Designing a nanobody against a LuxR-related regulator

The starting design was a 120-residue nanobody that set all three CDR loops against a mostly helical surface of its target, a LuxR C-terminal-related transcriptional regulator from Coriobacteriia, possibly a single domain of that protein. All structures and binding effects described here were computed, and none is an experimental finding.

Target sequence: MPVKSSATNHVPEAAEGPAPGAAPSVDDAAIDPEAHLADFAGRFSLTPRETEVLAAATADERPLKHVAADMGISLRVLQRHLTSLYQKTGTQSRVGLTKLFWE

Starting nanobody: QVQLQESGGGLVQAGGSLRLSCAASGSDLLPLSMGWYRQAPGKQRELLASIAIGGRIRYADSVKDRFTISRDNAKNTVYLQINSLKPEDTAVYYCNSRYLGYDYGLEDYWGQGTQVTVSS

Here is the predicted structure of the unmutated complex.
């Protein structure tokens, strides 16, 4: 696999400050938002698809219909993944999930 | 295996524009983020822009007025519009994608790079 680099060895640590149009700041969380997401996914044994939904649904307060459209899935599919997220994380709502993720 | 294919580089006069493209293949999942870096000879690779799966965009301060990142999730492709190019923008431009690994670690994948040369 010669073109797959071990990116963990040579990726410069980029500043992960808030991006334009970004979700709430990560100043209390990790300095690497992807690492925070990965740690959370491991903590609750999320699937890769559930992790995608978590990241998209907690990024901001867009209506879920818009989140689903931006992900290229139906609202019904998005809501099914959210239900699984609620069950795995012990939360009851998108607001609760978002508070737990950014806790 | 995830593979990244960059295109759109080339030679351009100062003040000009290019649109770089990077298509990811080899996974059914969306990457957690995709981004653009560049590396000039003798310098470290630097982050220019990234876009996360939730739509969060980040820019390096040095380019935020001139560069625009966007994505097309249906094609698993990220774009970088680079405007008002200066000779100091001459570099190899690399696409990066970050995926969640099976051990919940982050896995970064890199393209081979596309040369951008800005003549004065």
């Amino acid at each position: 696999m010669p073109v797959k680099s071990s990116a963990t060895n040579h990726v410069p640590e980029a500043a992960e400050g808030p991006a334009p149009g970004a979700a709430p700041s990560v100043d209390d969380a990790a300095i690497d938002p992807e690492a925070h997401l990965a740690d959370f996914a491991g903590r609750f044994s999320l699937t890769p698809r559930e992790t995608e939904v978590l990241a998209a649904a907690t990024a901001d307060e867009r209506p879920l219909k818009h989140v689903a459209a931006d992900m290229g899935i139906s609202l019904r599919v998005l809501q099914r993944h959210l239900t699984s997220l609620y069950q795995k994380t012990g939360t009851q709502s998108r607001v609760g999930l978002t508070k737990l993720f950014w806790e | 295996q995830v593979q990244l294919q960059e295109s759109g580089g080339g030679l351009v006069q100062a003040g000009g524009s290019l649109r770089l493209s990077c298509a990811a293949s080899g996974s059914d999942l969306l990457p957690l983020s995709m981004g653009w870096y560049r590396q000039a000879p003798g310098k470290q690779r630097e982050l220019l822009a990234s876009i996360a799966i939730g739509g969060r965009i980040r820019y390096a301060d040095s380019v935020k007025d001139r560069f625009t990142i966007s994505r097309d999730n249906a094609k698993n492709t990220v774009y970088l519009q680079i405007n008002s190019l200066k000779p100091e923008d001459t570099a190899v431009y690399y696409c990066n994608s970050r995926y969640l690994g099976y051990d919940y670690g982050l896995e970064d994948y890199w393209g081979q790079g596309t040369q951008v040369t800005v003549s004065s």

Residues are numbered sequentially along each chain, not by an antibody scheme. CDR1 lay against target E34, L37, P48 and E52, while CDR2 reached target E52, A55 and R62. CDR3 covered the target from acidic D32 and E34 across A38, A41 and G42 to L46 and T51. Framework N73 hydrogen-bonded to the backbone of target D70.

The first candidate carried R98->L in CDR3, where the arginine formed salt bridges with target D32 and E34. Against the starting design, which was the incumbent (the best so far), it lost heavily on predicted affinity. No reliable pose emerged. Leucine cannot pair with carboxylates, so losing the salt bridges was the likely cause.

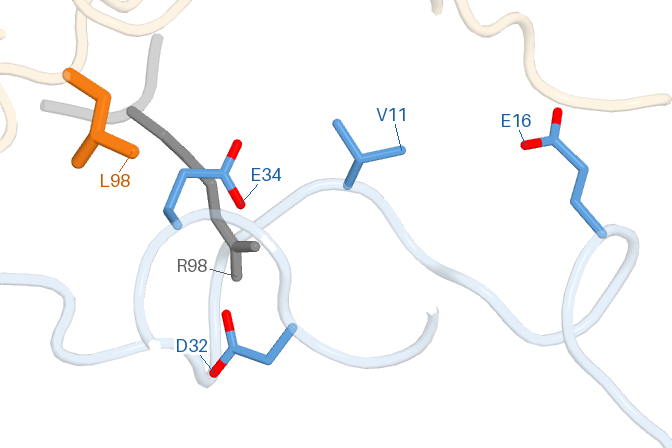
R98->L near target V11, E16, D32 and E34, with the old side chain gray, the new one orange and target residues blue. Throughout, dashed lines are the polar contacts of just the one model drawn; a bond that most other predictions lack is treated as absent in the text.

The mutation R56->L replaced a CDR2 arginine that only grazed target P24, V26 and P33. Modelled affinity held roughly steady, and the incumbent stayed. The pose shifted and leucine rested on target P33, a nonpolar contact that apparently added little.

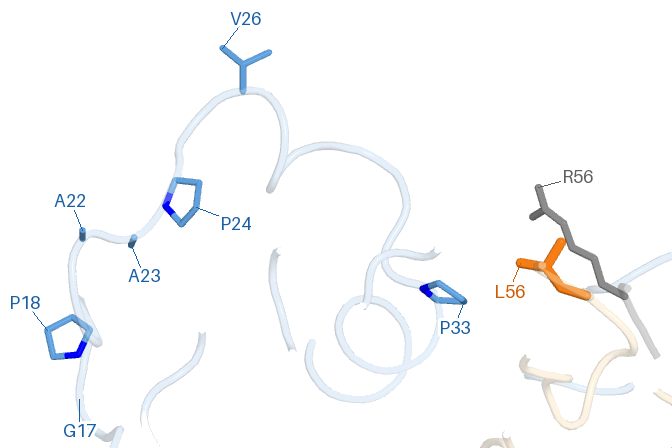
R56->L, with target residues including P24, V26 and P33.

In CDR3, Y104->L removed a tyrosine that lay against target A41, G42 and S45 and hydrogen-bonded to the backbone of target L46. This was expected to weaken binding, and the candidate could not be placed with confidence. A flat ring probably suited the shallow surface left by those small residues, and leucine offered neither ring nor hydroxyl.

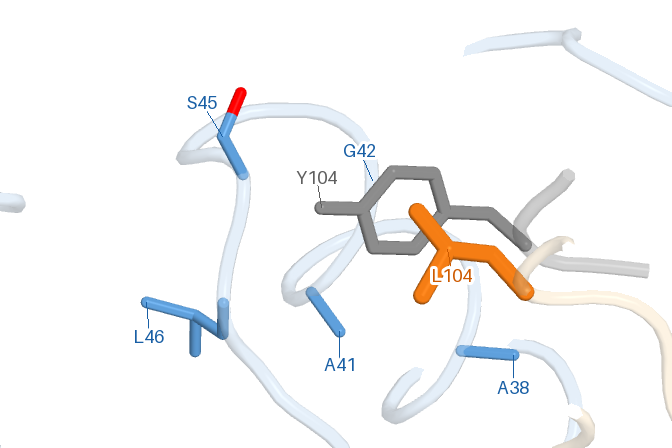
Y104->L beside target A38, A41, G42, S45 and L46.

R56->F returned to the arginine at the edge of target P24, V26 and P33. This candidate roughly tied with the incumbent on computed affinity and was not kept. In a shifted pose, phenylalanine met target A59. Neither hydrophobic replacement had helped, suggesting that little depended on this side chain.

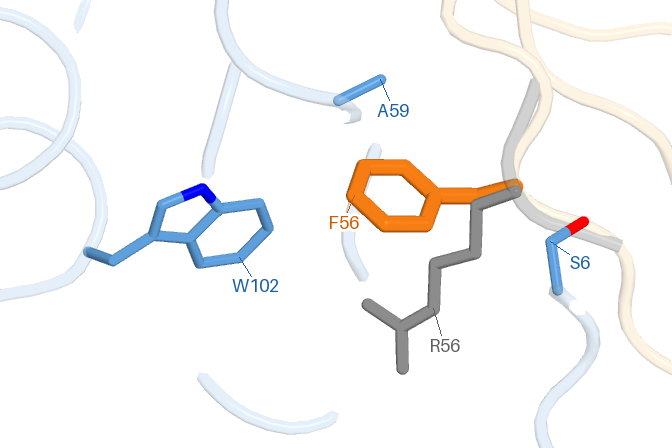
R56->F near target S6, A59 and W102, with the old binder laid onto the new pose.

R58->K exchanged one positive residue for another at a binder position with no stable target contact. Predicted affinity hardly moved, so the incumbent remained. Lysine found no steady partner either. As the pose shifted, target R49 gained a backbone hydrogen bond from binder D28 and packing from binder L29, evidently without net benefit.

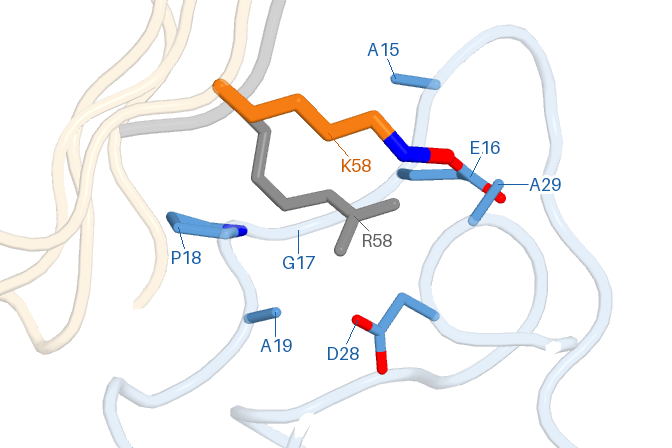
R58->K, with target A15 through A19, D28 and A29.

Y104->G stripped away the side chain that covered target A41, G42 and S45 and bonded to the L46 backbone. Binding was predicted to be weaker. Glycine only brushed target A38, while a changed pose put binder L30 against target M71 and binder Y102 against target P48. These contacts seemingly could not replace the tyrosine.

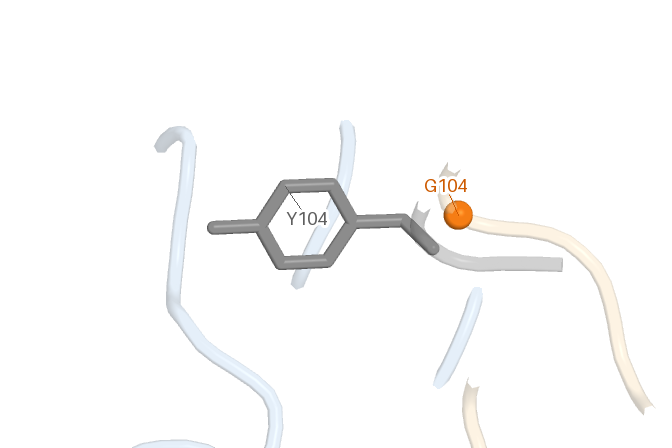
Y104->G, with the old binder laid onto the new pose and no target residue near enough to draw.

L106->E altered a CDR3 leucine seated against target E34, A35 and A38. The candidate lost to the incumbent on modelled affinity and had no dependable pose. It probably paid both for giving up nonpolar packing and for bringing negative charge toward target D32 and E34.

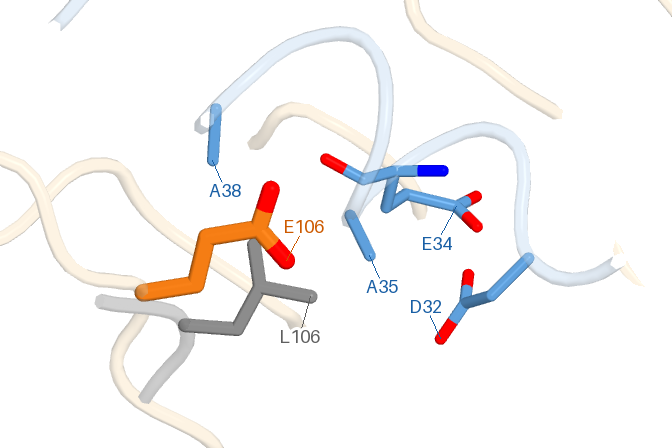
L106->E laid onto the earlier pose, beside target D32, E34, A35 and A38.

R98->D reversed the charge of the residue that paired with target D32 and E34. Computed affinity fell, and the pose was again uncertain. The missing positive charge plausibly accounted for both replacements of binder R98, although the contacts did not explain why leucine had cost more than aspartate.

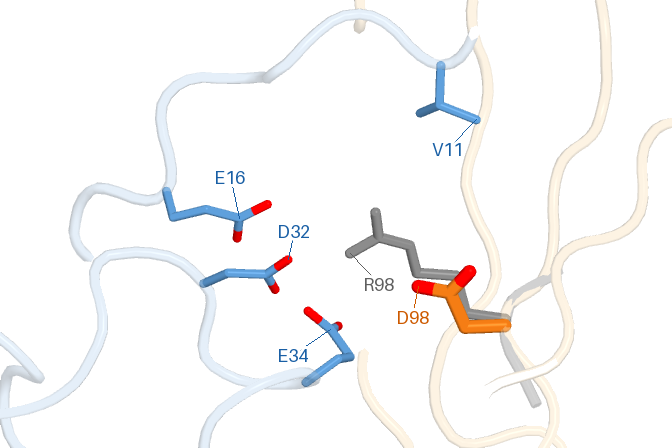
R98->D laid onto the earlier pose, near target V11, E16, D32 and E34.

In CDR1, L29->Y replaced a leucine that touched target P48 and E52. The mutation was expected to tighten binding, and this candidate became the incumbent. Tyrosine kept both partners and also reached target R49. With the shift in pose, binder L30 settled against target E52, and binder R98 stopped packing against target E34 but kept its salt bridges. Broader coverage of this helix by the larger ring may have supplied the gain.

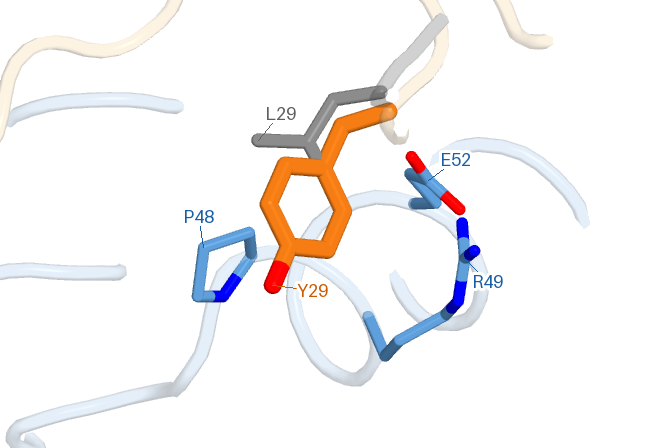
L29->Y beside target P48, R49 and E52.

With Y29 carried forward, D108->S changed a CDR3 aspartate that lightly touched target V3. The candidate drew about level with the incumbent on predicted affinity and was set aside. Serine had no lasting contact, and the altered pose lacked the hydrogen bond from binder S33 to target E34. Neither that bond nor the aspartate appeared essential.

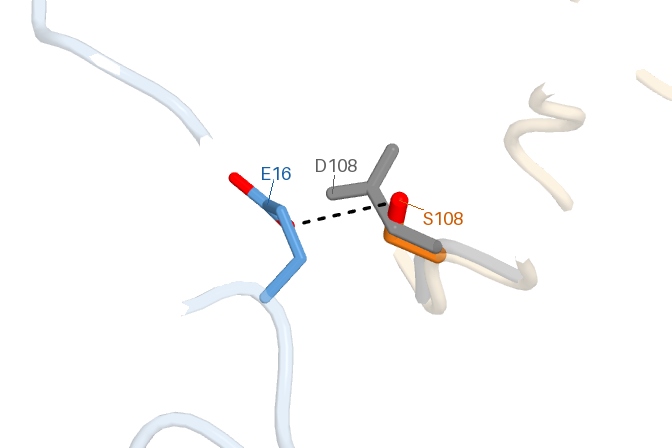
D108->S near target E16, with the old binder laid onto the new pose.

Y104->G was then tried in the Y29 background, where binder Y104 still engaged target A41, G42, S45 and the L46 backbone. Modelled affinity dropped sharply, and no trustworthy pose was found. The improved CDR1 had apparently not reduced the need for this CDR3 tyrosine.

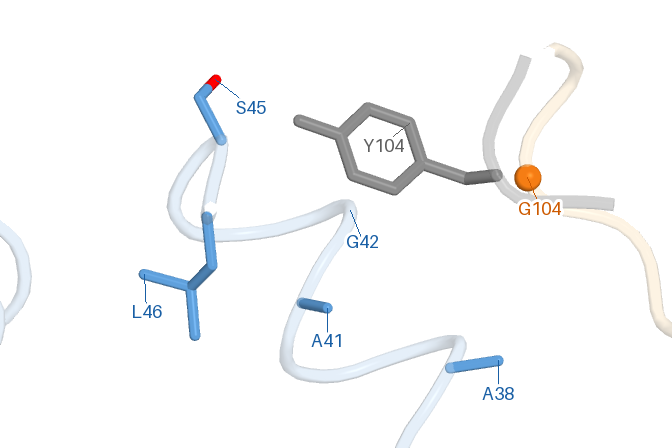
Y104->G beside target A38, A41, G42, S45 and L46.

L32->M lengthened a CDR1 side chain that rested on target L37. This was predicted to loosen binding. Methionine kept that contact and added target E34 and T51 in a shifted pose, so touching more residues did not mean a better fit. Its greater flexibility may have carried a cost.

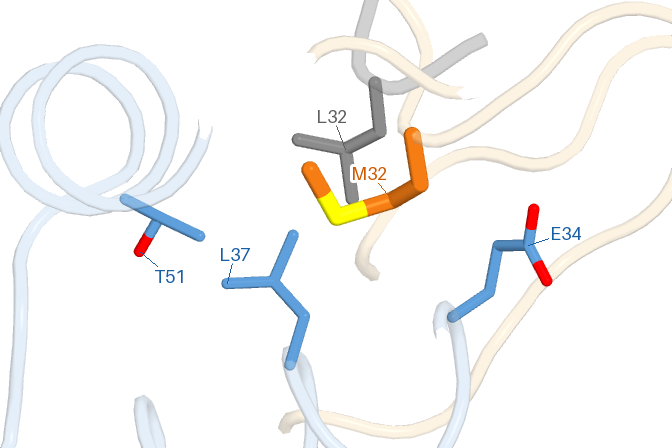
L32->M among target E34, L37 and T51.

L32->I swapped the same leucine, the partner of target L37, for its isomer. The candidate trailed the incumbent on computed affinity. Isoleucine touched target E34 and L37, but the pose moved and binder R98 lost its salt bridge to target D32. Since both replacements were hydrophobic, leucine's particular shape seemed to matter.

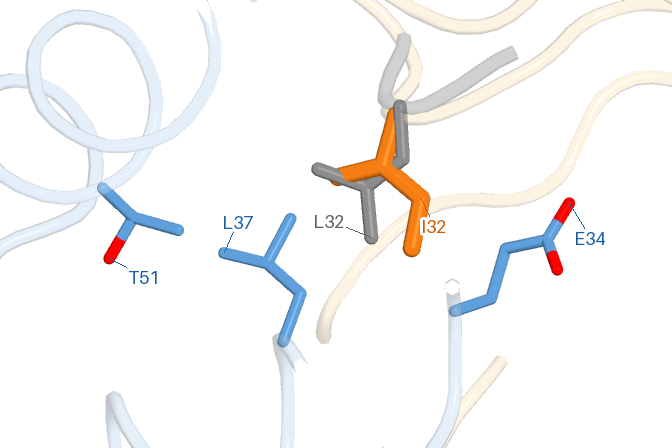
L32->I among target E34, L37 and T51.

In CDR2, G54->S gave a side chain to a glycine that, in the incumbent, only skimmed target A55, A56, A59 and R62. Predicted affinity rose, making the design with Y29 and S54 the new incumbent. Serine nestled against target A55, perhaps filling a small gap. The pose also shifted: binder Y29 stopped packing against target R49 and E52, and binder L30 lost its backbone hydrogen bond to target E52. The contacts therefore explained the gain only in part.

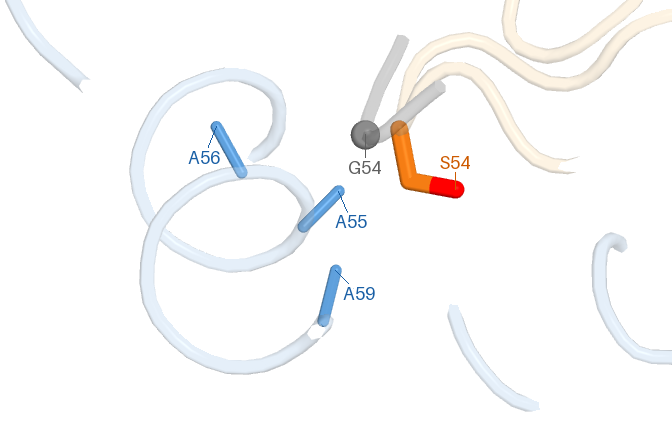
G54->S beside target A55, A56 and A59.

On that incumbent, A52->S added a hydroxyl to a CDR2 alanine in faint contact with target E34. Binding was expected to weaken. Serine stayed at the fringe of that glutamate, while binder S33 gained a hydrogen bond to it in a shifted pose. These contacts did not explain the loss.

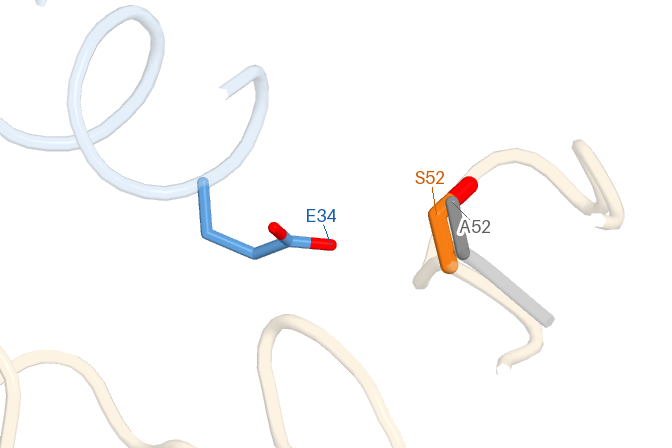
A52->S near target E34.

D108->N neutralized the CDR3 aspartate, which now grazed target S5. The candidate roughly matched the incumbent on modelled affinity and was not adopted. The pose moved, and asparagine made no consistent contact. As with serine earlier, the position seemed too peripheral to matter much.

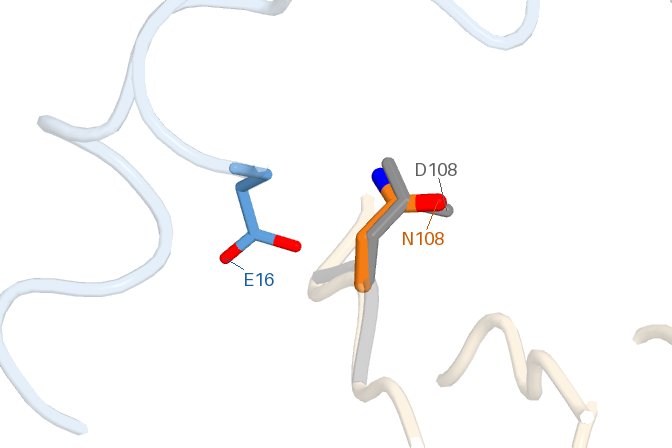
D108->N near target E16, with the old binder laid onto the new pose.

The best design overall was L29->Y/G54->S. It was predicted to bind far better than the start, with moderate confidence in its modelled interface.

Final nanobody: QVQLQESGGGLVQAGGSLRLSCAASGSDYLPLSMGWYRQAPGKQRELLASIAISGRIRYADSVKDRFTISRDNAKNTVYLQINSLKPEDTAVYYCNSRYLGYDYGLEDYWGQGTQVTVSS

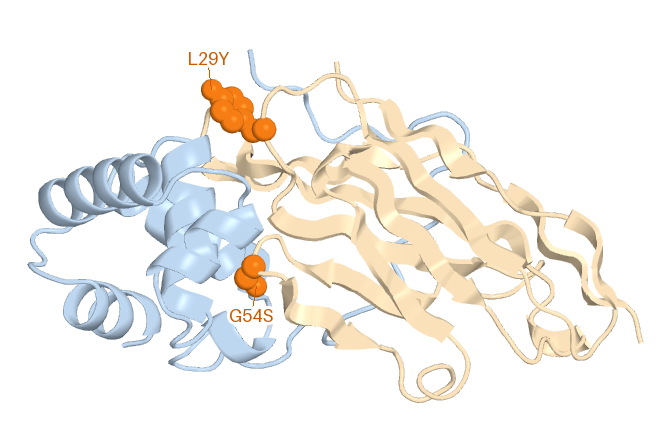
The whole final complex, with the target pale blue, the binder pale orange and the side chains of L29->Y/G54->S as orange spheres.

For this target, the predictions favored a binder anchored by CDR3: positive R98 facing target D32 and E34, aromatic Y104 lying over target A41, G42 and S45 with a hydrogen bond to the L46 backbone, and nonpolar L106 against target E34, A35 and A38. Binder L30, I53 and L100 also packed against the target but were never varied. In CDR1 and CDR2, the predictions preferred tyrosine at 29 by target P48, leucine at 32, alanine at 52 and a small serine at 54 against target A55. They disfavored removing or reversing the charge at binder position 98, trading the ring at 104 for leucine or glycine, placing glutamate at 106, and even the conservative swaps tried at 32 and 52. The mutations tried at binder positions 56, 58 and 108 made little predicted difference.